# Fitting a helical minibinder to an acidic, aromatic surface

A surface that mixes carboxylates with aromatic rings poses a double problem. Rings reward burial, while charged groups pay a price for leaving water unless a polar partner replaces it. Our target, a colicin D immunity protein domain-containing protein from Streptobacillus, offers such a surface to an 80-residue minibinder.

Target sequence: MELLKEMYENTYEYPKYCTDYVKRELIRLIEFFESGETRKSYIEEYIEEMIFELNDIQEIFWNGESDIDDFASKCIVNEITKIITKYRDDIDVDKVLINRKW

Starting binder: NLKNEEGLSKEEQKELYREEFWPNPAYRIIVFFLKIVKNKIKKLKEKGGDKDLIKFLEEILDILGQIQFKITLQIFAEQQ

Co-folded model of the target and the binder:
């Protein structure tokens, strides 16, 4: 699976090492779903914690003279949505992303 | 679009975050080089410029950003 293609194609706006931090969180999410957890509340808690991690990752972008701007935010939300809906049809994506600052 | 619990816009939050590091001259020097390299890449891409040079500058940008991150970690550690 090719994650965050549009951000990786635009390395002057999004330095590769910054996008790599986001990709790592998405890979961890995929690995979490692959681990076999089926309890909805545990899955929702994991995703909410991942959002807090991504909020901290935004500061890494700022240090690189970058930002998780509207374009990057769309890319990340689209990837998270595709991953969640691949494994579950009962998770409200907007709900689990409520705490994002990007 | 999103604001933090203090009601600051994202641009204001970025500015406030950077004020913590701005007194450090190494941080300011890296910001200066990051802006120069990003602007050069932008202009080369607009003109359909040398793809190998663009790739090299993107690698330089990545290195500068990693240096900047280490500087922020050092500044944070000195404040503790």
């Amino acid at each position: 699976m090719e994650l965050l293609k549009e951000m990786y194609e635009n390395t002057y706006e999004y330095p590769k090492y910054c996008t790599d931090y986001v990709k790592r969180e998405l890979i961890r999410l995929i690995e979490f779903f692959e681990s076999g957890e089926t309890r909805k509340s545990y899955i929702e808690e994991y995703i909410e914690e991942m959002i807090f991690e991504l909020n901290d990752i935004q500061e890494i972008f700022w240090n690189g003279e970058s930002d998780i701007d509207d374009f990057a935010s769309k890319c990340i939300v689209n990837e998270i949505t595709k991953i969640i809906t691949k494994y579950r049809d009962d998770i409200d994506v907007d709900k689990v992303l409520i705490n994002r600052k990007w | 679009n999103l604001k933090n619990e203090e009601g600051l816009s994202k641009e204001e939050q970025k500015e406030l975050y950077r004020e913590e590091f701005w007194p450090n001259p190494a941080y300011r020097i890296i910001v200066f080089f990051l802006k120069i390299v990003k602007n050069k890449i932008k202009k080369l891409k607009e003109k359909g410029g040398d793809k190998d040079l663009i790739k090299f500058l993107e690698e330089i940008l990545d290195i500068l950003g990693q240096i900047q991150f280490k500087i922020t970690l050092q500044i944070f550690a000195e404040q503790q």

All structures and binding effects described here come from prediction, and none has been measured.

In the starting model, binder helix 1 faces the target's Trp62, Asn63, Glu65 and Asp67. Helix 2 meets the target's Tyr12 and Glu65, and helix 3 runs past its Thr11, Tyr17, Ile60 and Asn63. Each mutant is built on the best design so far, the incumbent, and compared with it. Substitutions are always in the binder, and target residues are identified as such.

## Glu58His, Gln66Met and Gln68Ser

These substitutions in helix 3 leave predicted affinity about the same. His58 packs against target Thr11 and Tyr12 but lacks the glutamate's hydrogen bond to the threonine. Met66 rests on target Tyr17 as glutamine does, and Ser68 adds hydrogen bonds to target Asn63. Binder Leu34 loses its contacts, so gains and losses may cancel. The starting design remains the incumbent.

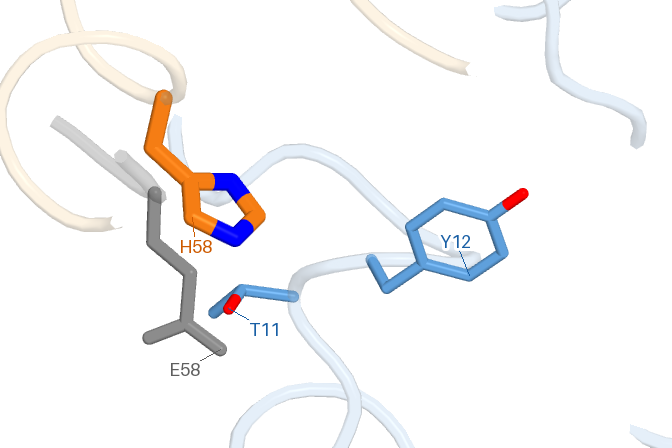
Glu58His beside target Thr11 and Tyr12, with the old side chain gray, the new one orange and target residues blue. Dashes in these pictures mark polar contacts in a single prediction; the text goes by what most predictions agree on, which may be fewer bonds.

## Leu2Asn, Ile36Ser and Phe69Leu

Predicted affinity is higher with this combination, which becomes the incumbent. In helix 3, Leu69 keeps the phenylalanine's contact with target Ile60 and also reaches target Tyr21, perhaps because a branched side chain fits better there. Asn2 gives up the leucine's packing on target Lys101 and Trp102, while position 36 has no steady contact either way. No single substitution can take the credit.

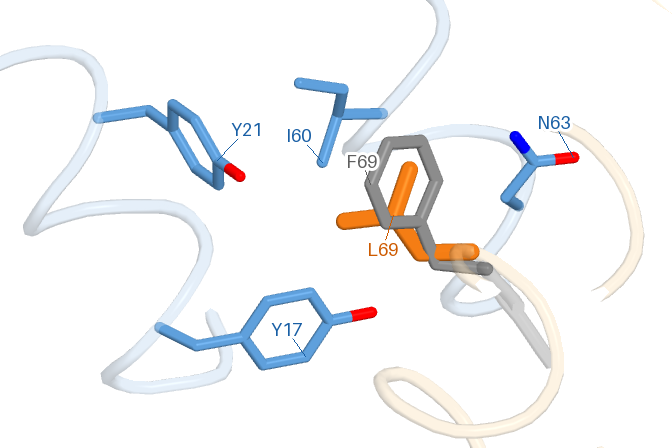
Phe69Leu with target Tyr17, Tyr21, Ile60 and Asn63.

## Ile41Trp

This mutant is far inferior by the score. Ile41, in helix 2, packs on target Tyr12, whereas tryptophan meets target Pro15 and the whole binder shifts. Binder Arg18 loses its salt bridge to target Glu65. The indole is probably too bulky for the original arrangement, and isoleucine stays.

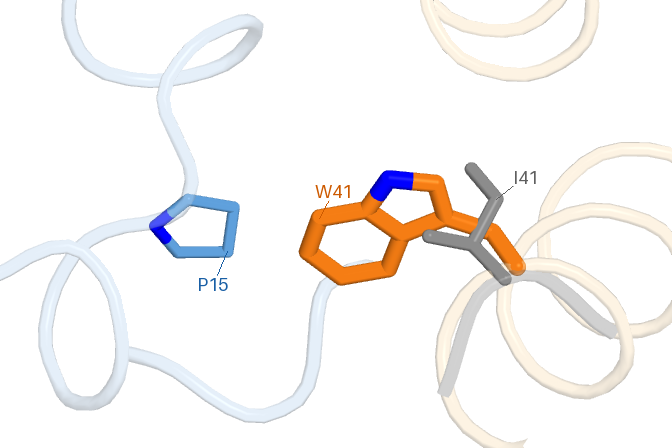
Ile41Trp near target Pro15, with the old binder superimposed on the new pose.

## Asn1Ser

Predicted affinity is essentially unchanged by Asn1Ser. Neither polar residue makes a steady target contact from the start of the N-terminal loop, and the incumbent keeps asparagine.

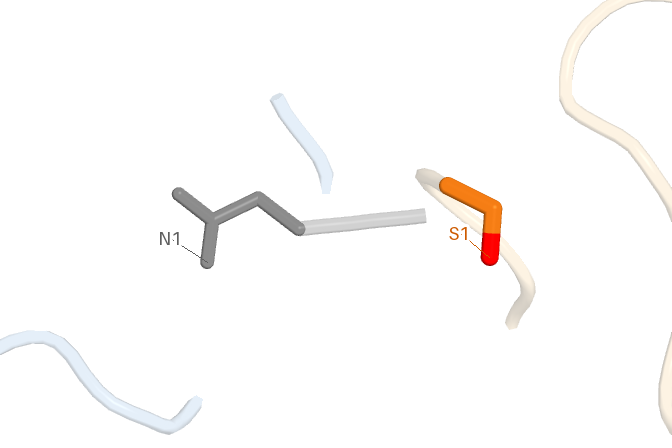
Asn1Ser, with the old binder superimposed on the new pose and no target residue close enough to draw.

## Lys45Phe

By the score, Lys45Phe ties with the incumbent. The lysine in helix 2 only grazes target Tyr12, and phenylalanine packs against it. An added aromatic contact need not bring a net gain, and this one is not adopted.

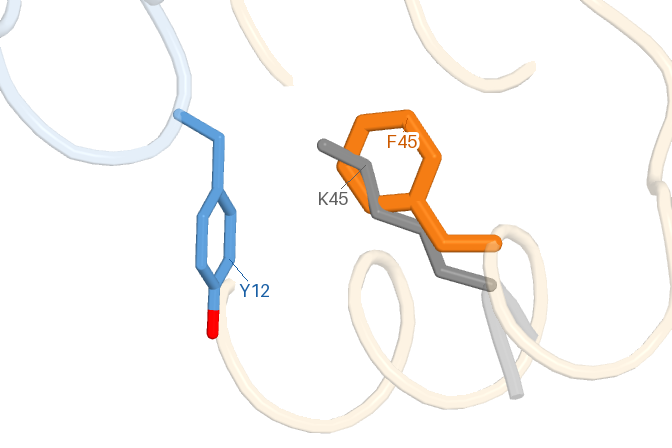
Lys45Phe beside target Tyr12.

## Asn1Asp, Lys42Arg and Gln66Arg

Together these give lower predicted affinity and are discarded. Position 1 still has no steady partner, Arg42 brushes target Tyr12 as lightly as lysine, and Arg66 keeps the packing on target Tyr17. The contacts do not explain the decline.

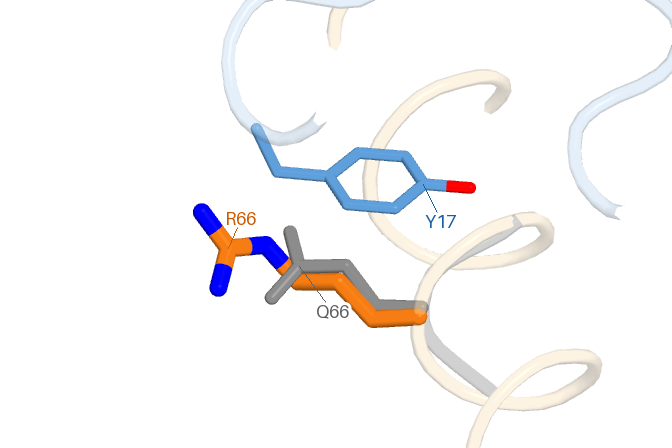
Gln66Arg beside target Tyr17.

## Glu5Tyr

The Glu5Tyr mutant is superior by the score and becomes the incumbent. Glu5, in the N-terminal loop, has no steady contact, but tyrosine packs on target Trp62 and hydrogen-bonds to target Glu59. A ring bearing a hydroxyl plausibly suits this pairing of indole and carboxylate. Binder Asn1, Gln13 and Lys14 also gain contacts, with target Glu59, Trp62 and Asp67 respectively.

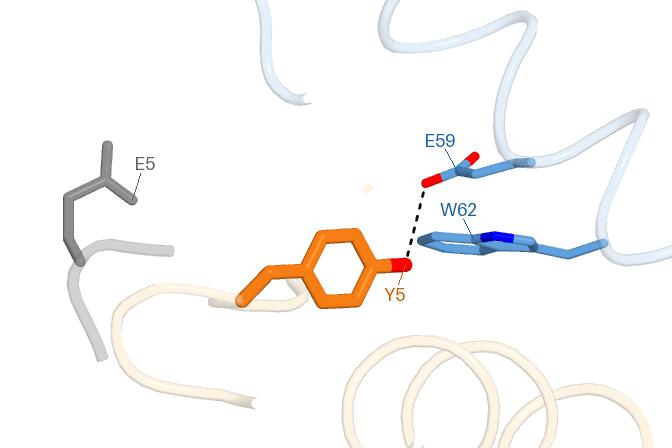
Glu5Tyr with target Glu59 and Trp62, the old binder superimposed on the new pose.

## Lys10Ile, Lys35Asn and Lys38Val

Predicted affinity is much lower for this mutant, and the incumbent stands. In the incumbent, Lys10 forms a salt bridge with target Asp67 and Lys35 forms one with target Glu65. Lys38 packs on target Tyr12 and hydrogen-bonds to the target backbone at Glu65. Removing these positive charges opposite an acidic surface is a likely cause, but the mutant cannot be docked reliably, so its contacts are unknown.

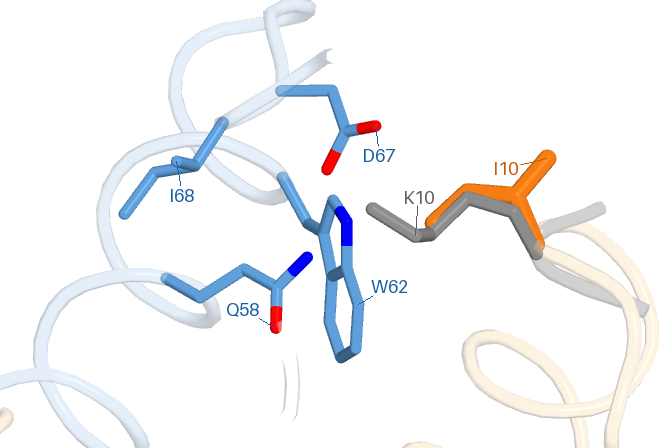
Lys10Ile with target Gln58, Trp62, Asp67 and Ile68.

## Leu34His, Gly65Met and Gln66Phe

This combination proves far inferior by the score and is dropped. His34 keeps the leucine's packing on target Gly64 and Glu65, while Phe66 loses touch with target Tyr17. Met65 packs on target Pro15, Tyr17 and Gly64, replacing the glycine's backbone hydrogen bond to that tyrosine. Binder Tyr17 and Tyr27 lose their hydrogen bonds to target Asn63. A side chain at position 65 may wedge the surfaces apart, though it is not tested alone.

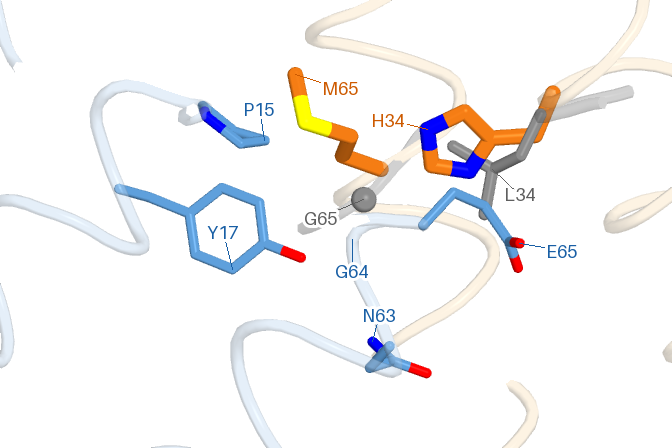
Leu34His and Gly65Met with target Pro15, Tyr17, Asn63, Gly64 and Glu65.

## Tyr5Asn

Asparagine at position 5 gives lower predicted affinity. It holds neither target Glu59 nor Trp62, and the contacts that binder Asn1, Gln13 and Lys14 gained alongside the tyrosine disappear. Since glutamate also makes no steady contact here, polarity alone seems insufficient without the ring's reach and packing surface. Tyr5 is retained.

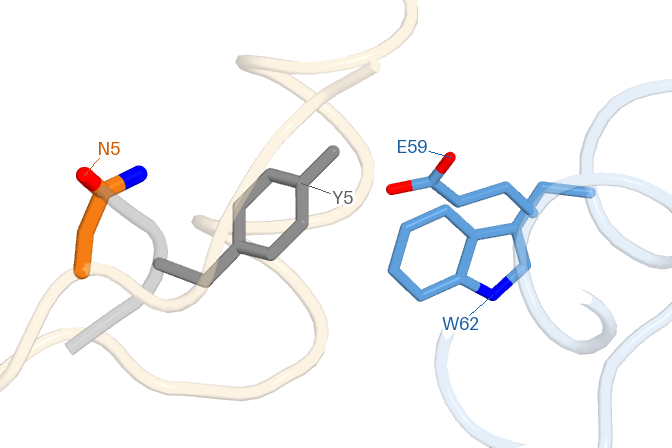
Tyr5Asn with target Glu59 and Trp62.

## Lys14Gly, Lys38His and Asp62Glu

The score places this mutant far below the incumbent, which is kept. No trustworthy binding geometry emerges. In the incumbent, Lys14 packs on target Trp62 and Asp67, Lys38 spans target Tyr12 and Glu65, and Asp62 hydrogen-bonds to the target backbone at Lys16 and Tyr17. Glycine may also destabilize helix 1, but these effects cannot be separated.

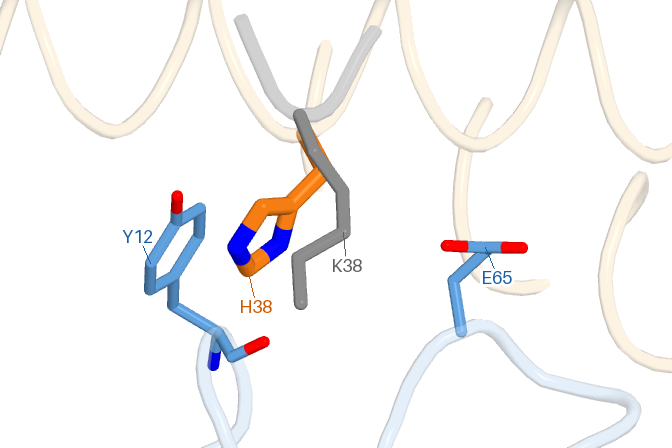
Lys38His with target Tyr12 and Glu65, the mutant superimposed on the earlier design's pose.

## Arg18Gln, Lys38Leu and Gln68Lys

Predicted affinity is far lower here, and none of these substitutions is kept. Gln18 lacks the charge for the arginine's salt bridge to target Glu65, and the side chain of Leu38 cannot donate a hydrogen bond to that residue's backbone. Lys68 puts a charge where glutamine packs on target Asn63. These are only candidate explanations, because the mutant's placement on the target is uncertain.

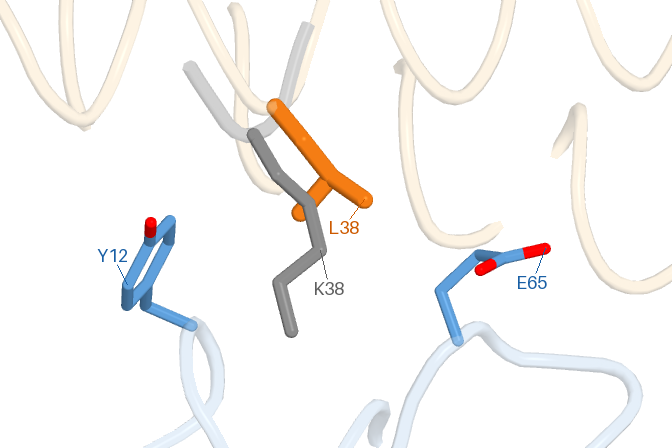
Lys38Leu with target Tyr12 and Glu65.

## Leu69Asn

Leu69Asn makes little difference to predicted affinity. Asparagine keeps the packing on target Ile60, loses target Tyr21 and hydrogen-bonds to target Asn63. Binder Thr72 also gains a hydrogen bond to that target asparagine, while binder Tyr27 loses one. Polar contacts apparently compensate for lost hydrophobic packing. The incumbent keeps leucine.

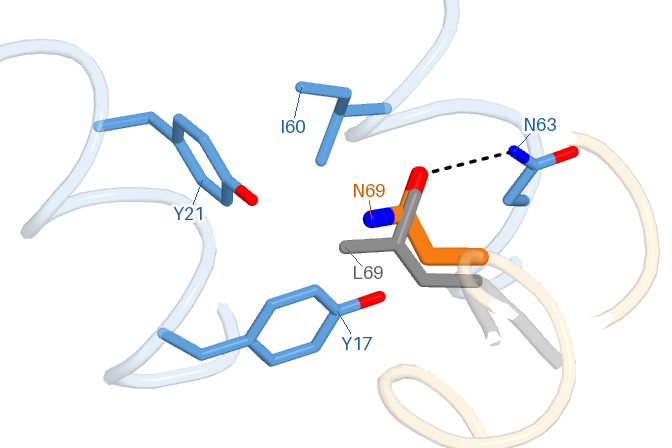
Leu69Asn with target Tyr17, Tyr21, Ile60 and Asn63.

## Asp62Asn

The score leaves Asp62Asn about level with the incumbent. The amide keeps the hydrogen bond to the target backbone at Tyr17 and loses the one at Lys16. Negative charge therefore seems dispensable at this helix 3 position, although aspartate is carried forward.

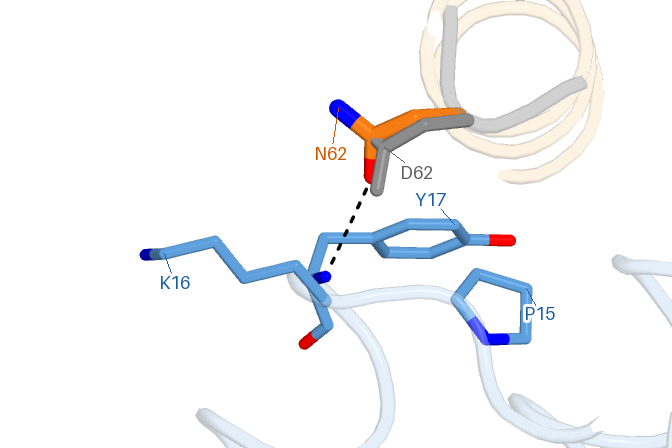
Asp62Asn with target Pro15, Lys16 and Tyr17.

## Lys45Val, Glu58Asp and Asp62Val

Much lower predicted affinity rules out this set. Val45 packs on target Tyr12, but the shorter Asp58 only touches target Thr11, without the glutamate's hydrogen bond. Val62 replaces hydrogen bonds to the target backbone with packing on target Tyr17, and binder Gly65 loses its bond to that tyrosine. Binder Lys38 also lets go of target Tyr12. The new packing probably cannot repay the lost polar contacts.

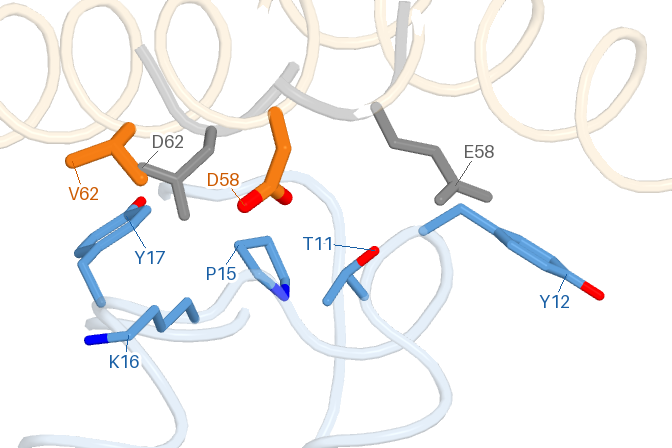
Asp62Val and Glu58Asp with target Thr11, Tyr12, Pro15, Lys16 and Tyr17.

## Lys38Tyr, Ile41Leu and Glu58Asp

By the score this mutant is far inferior, so the incumbent is unchanged. Tyr38 packs on target Thr11 instead of spanning target Tyr12 and Glu65, and neither Leu41 nor Asp58 holds a steady contact. The binder shifts, with Tyr5 leaving target Trp62 and Lys10 losing its hydrogen bond to target Gln58. Changes around target Tyr12 thus appear to unsettle distant parts of the interface.

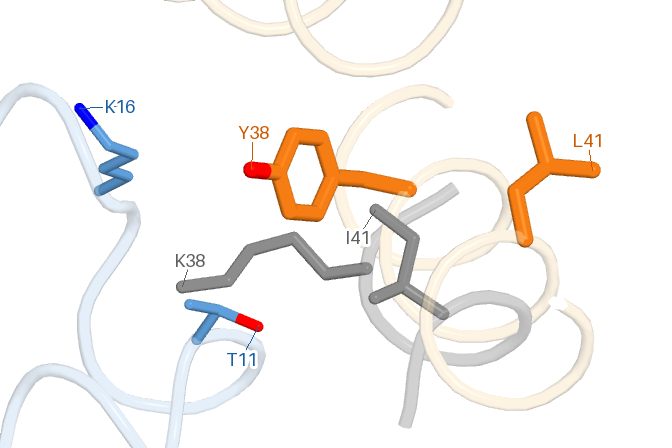
Lys38Tyr and Ile41Leu with target Thr11 and Lys16, the old binder superimposed on the new pose.

## Asn1Ser, Glu58His and Gln66Leu

These substitutions give far lower predicted affinity and are not retained. Yet Ser1 still hydrogen-bonds to target Glu59, now through its backbone, His58 bonds to target Thr11, and Leu66 packs on target Tyr17. Binder Tyr27, Lys38 and Asp62 lose hydrogen bonds elsewhere, which may contribute. The local contacts explain little, and Ser1 and His58 each appear in a neutral mutant of an earlier incumbent.

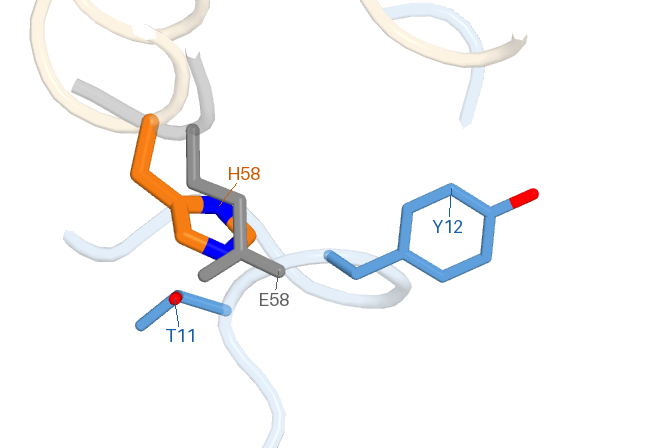
Glu58His with target Thr11 and Tyr12.

## Leu34Val, Leu61Tyr and Gln68Ser

Predicted affinity is higher for this mutant, making it the incumbent. Leu61 only skims target Tyr12, whereas Tyr61 packs on target Pro15 and Gly64 and hydrogen-bonds to the target backbone at Gly64 and Glu65. The smaller Val34 keeps target Glu65 but leaves Gly64, possibly making room for the ring. Ser68 hydrogen-bonds to target Asn63, where glutamine only packs, and binder Arg18 gains a bond to that residue's backbone. The gain belongs to the substitutions as a group.

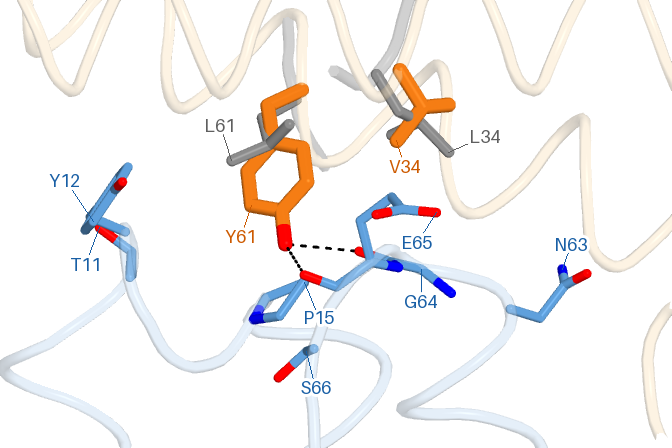
Leu61Tyr and Leu34Val with target Thr11, Tyr12, Pro15, Asn63, Gly64, Glu65 and Ser66.

## What this target wants from a binder

The best design overall carries Leu2Asn, Glu5Tyr, Leu34Val, Ile36Ser, Leu61Tyr, Gln68Ser and Phe69Leu. Its predicted affinity is far higher than that of the starting binder, and its interface is modelled with confidence.

Final binder: NNKNYEGLSKEEQKELYREEFWPNPAYRIIVFFVKSVKNKIKKLKEKGGDKDLIKFLEEIYDILGQISLKITLQIFAEQQ

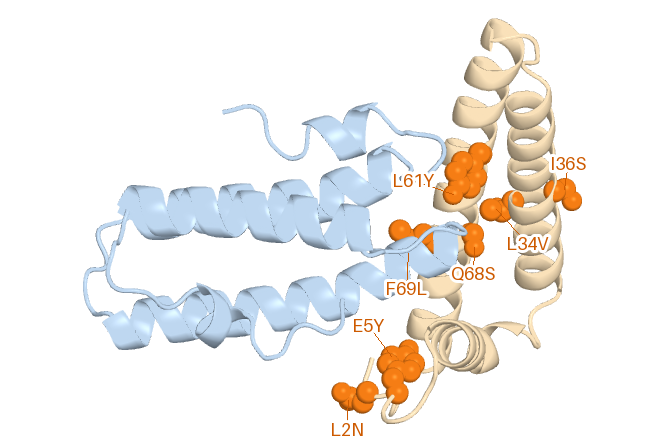
The final complex, with the target pale blue, the binder pale orange and side chains that differ from the start as orange spheres.

The predictions favor positive side chains opposite the target's acidic stretch, with binder Lys10 at target Asp67 and binder Arg18 and Lys35 at target Glu65. They also favor keeping Lys38, whose long chain can both pack and donate a hydrogen bond. Every mutant replacing it is far inferior by the score, although each carries other substitutions.

Tyrosine is favored where a ring can pack and its hydroxyl can find a partner. The clearest case is binder position 5, against target Trp62 and Glu59, with position 61 supported as part of a combination. Along helix 3, the models favor Glu58 at target Thr11, aspartate or asparagine at 62 against the target backbone, and glycine at 65 beside target Tyr17. Serine at 68 suits target Asn63, while position 69, by target Ile60, accepts leucine or asparagine.

Extra bulk at binder position 41 is disfavored, and an aromatic ring at 45 brings no predicted benefit. With less certainty, the predictions warn against filling the space at 65, removing the positive charges, or trading helix 3 hydrogen bonds for hydrophobic contact alone.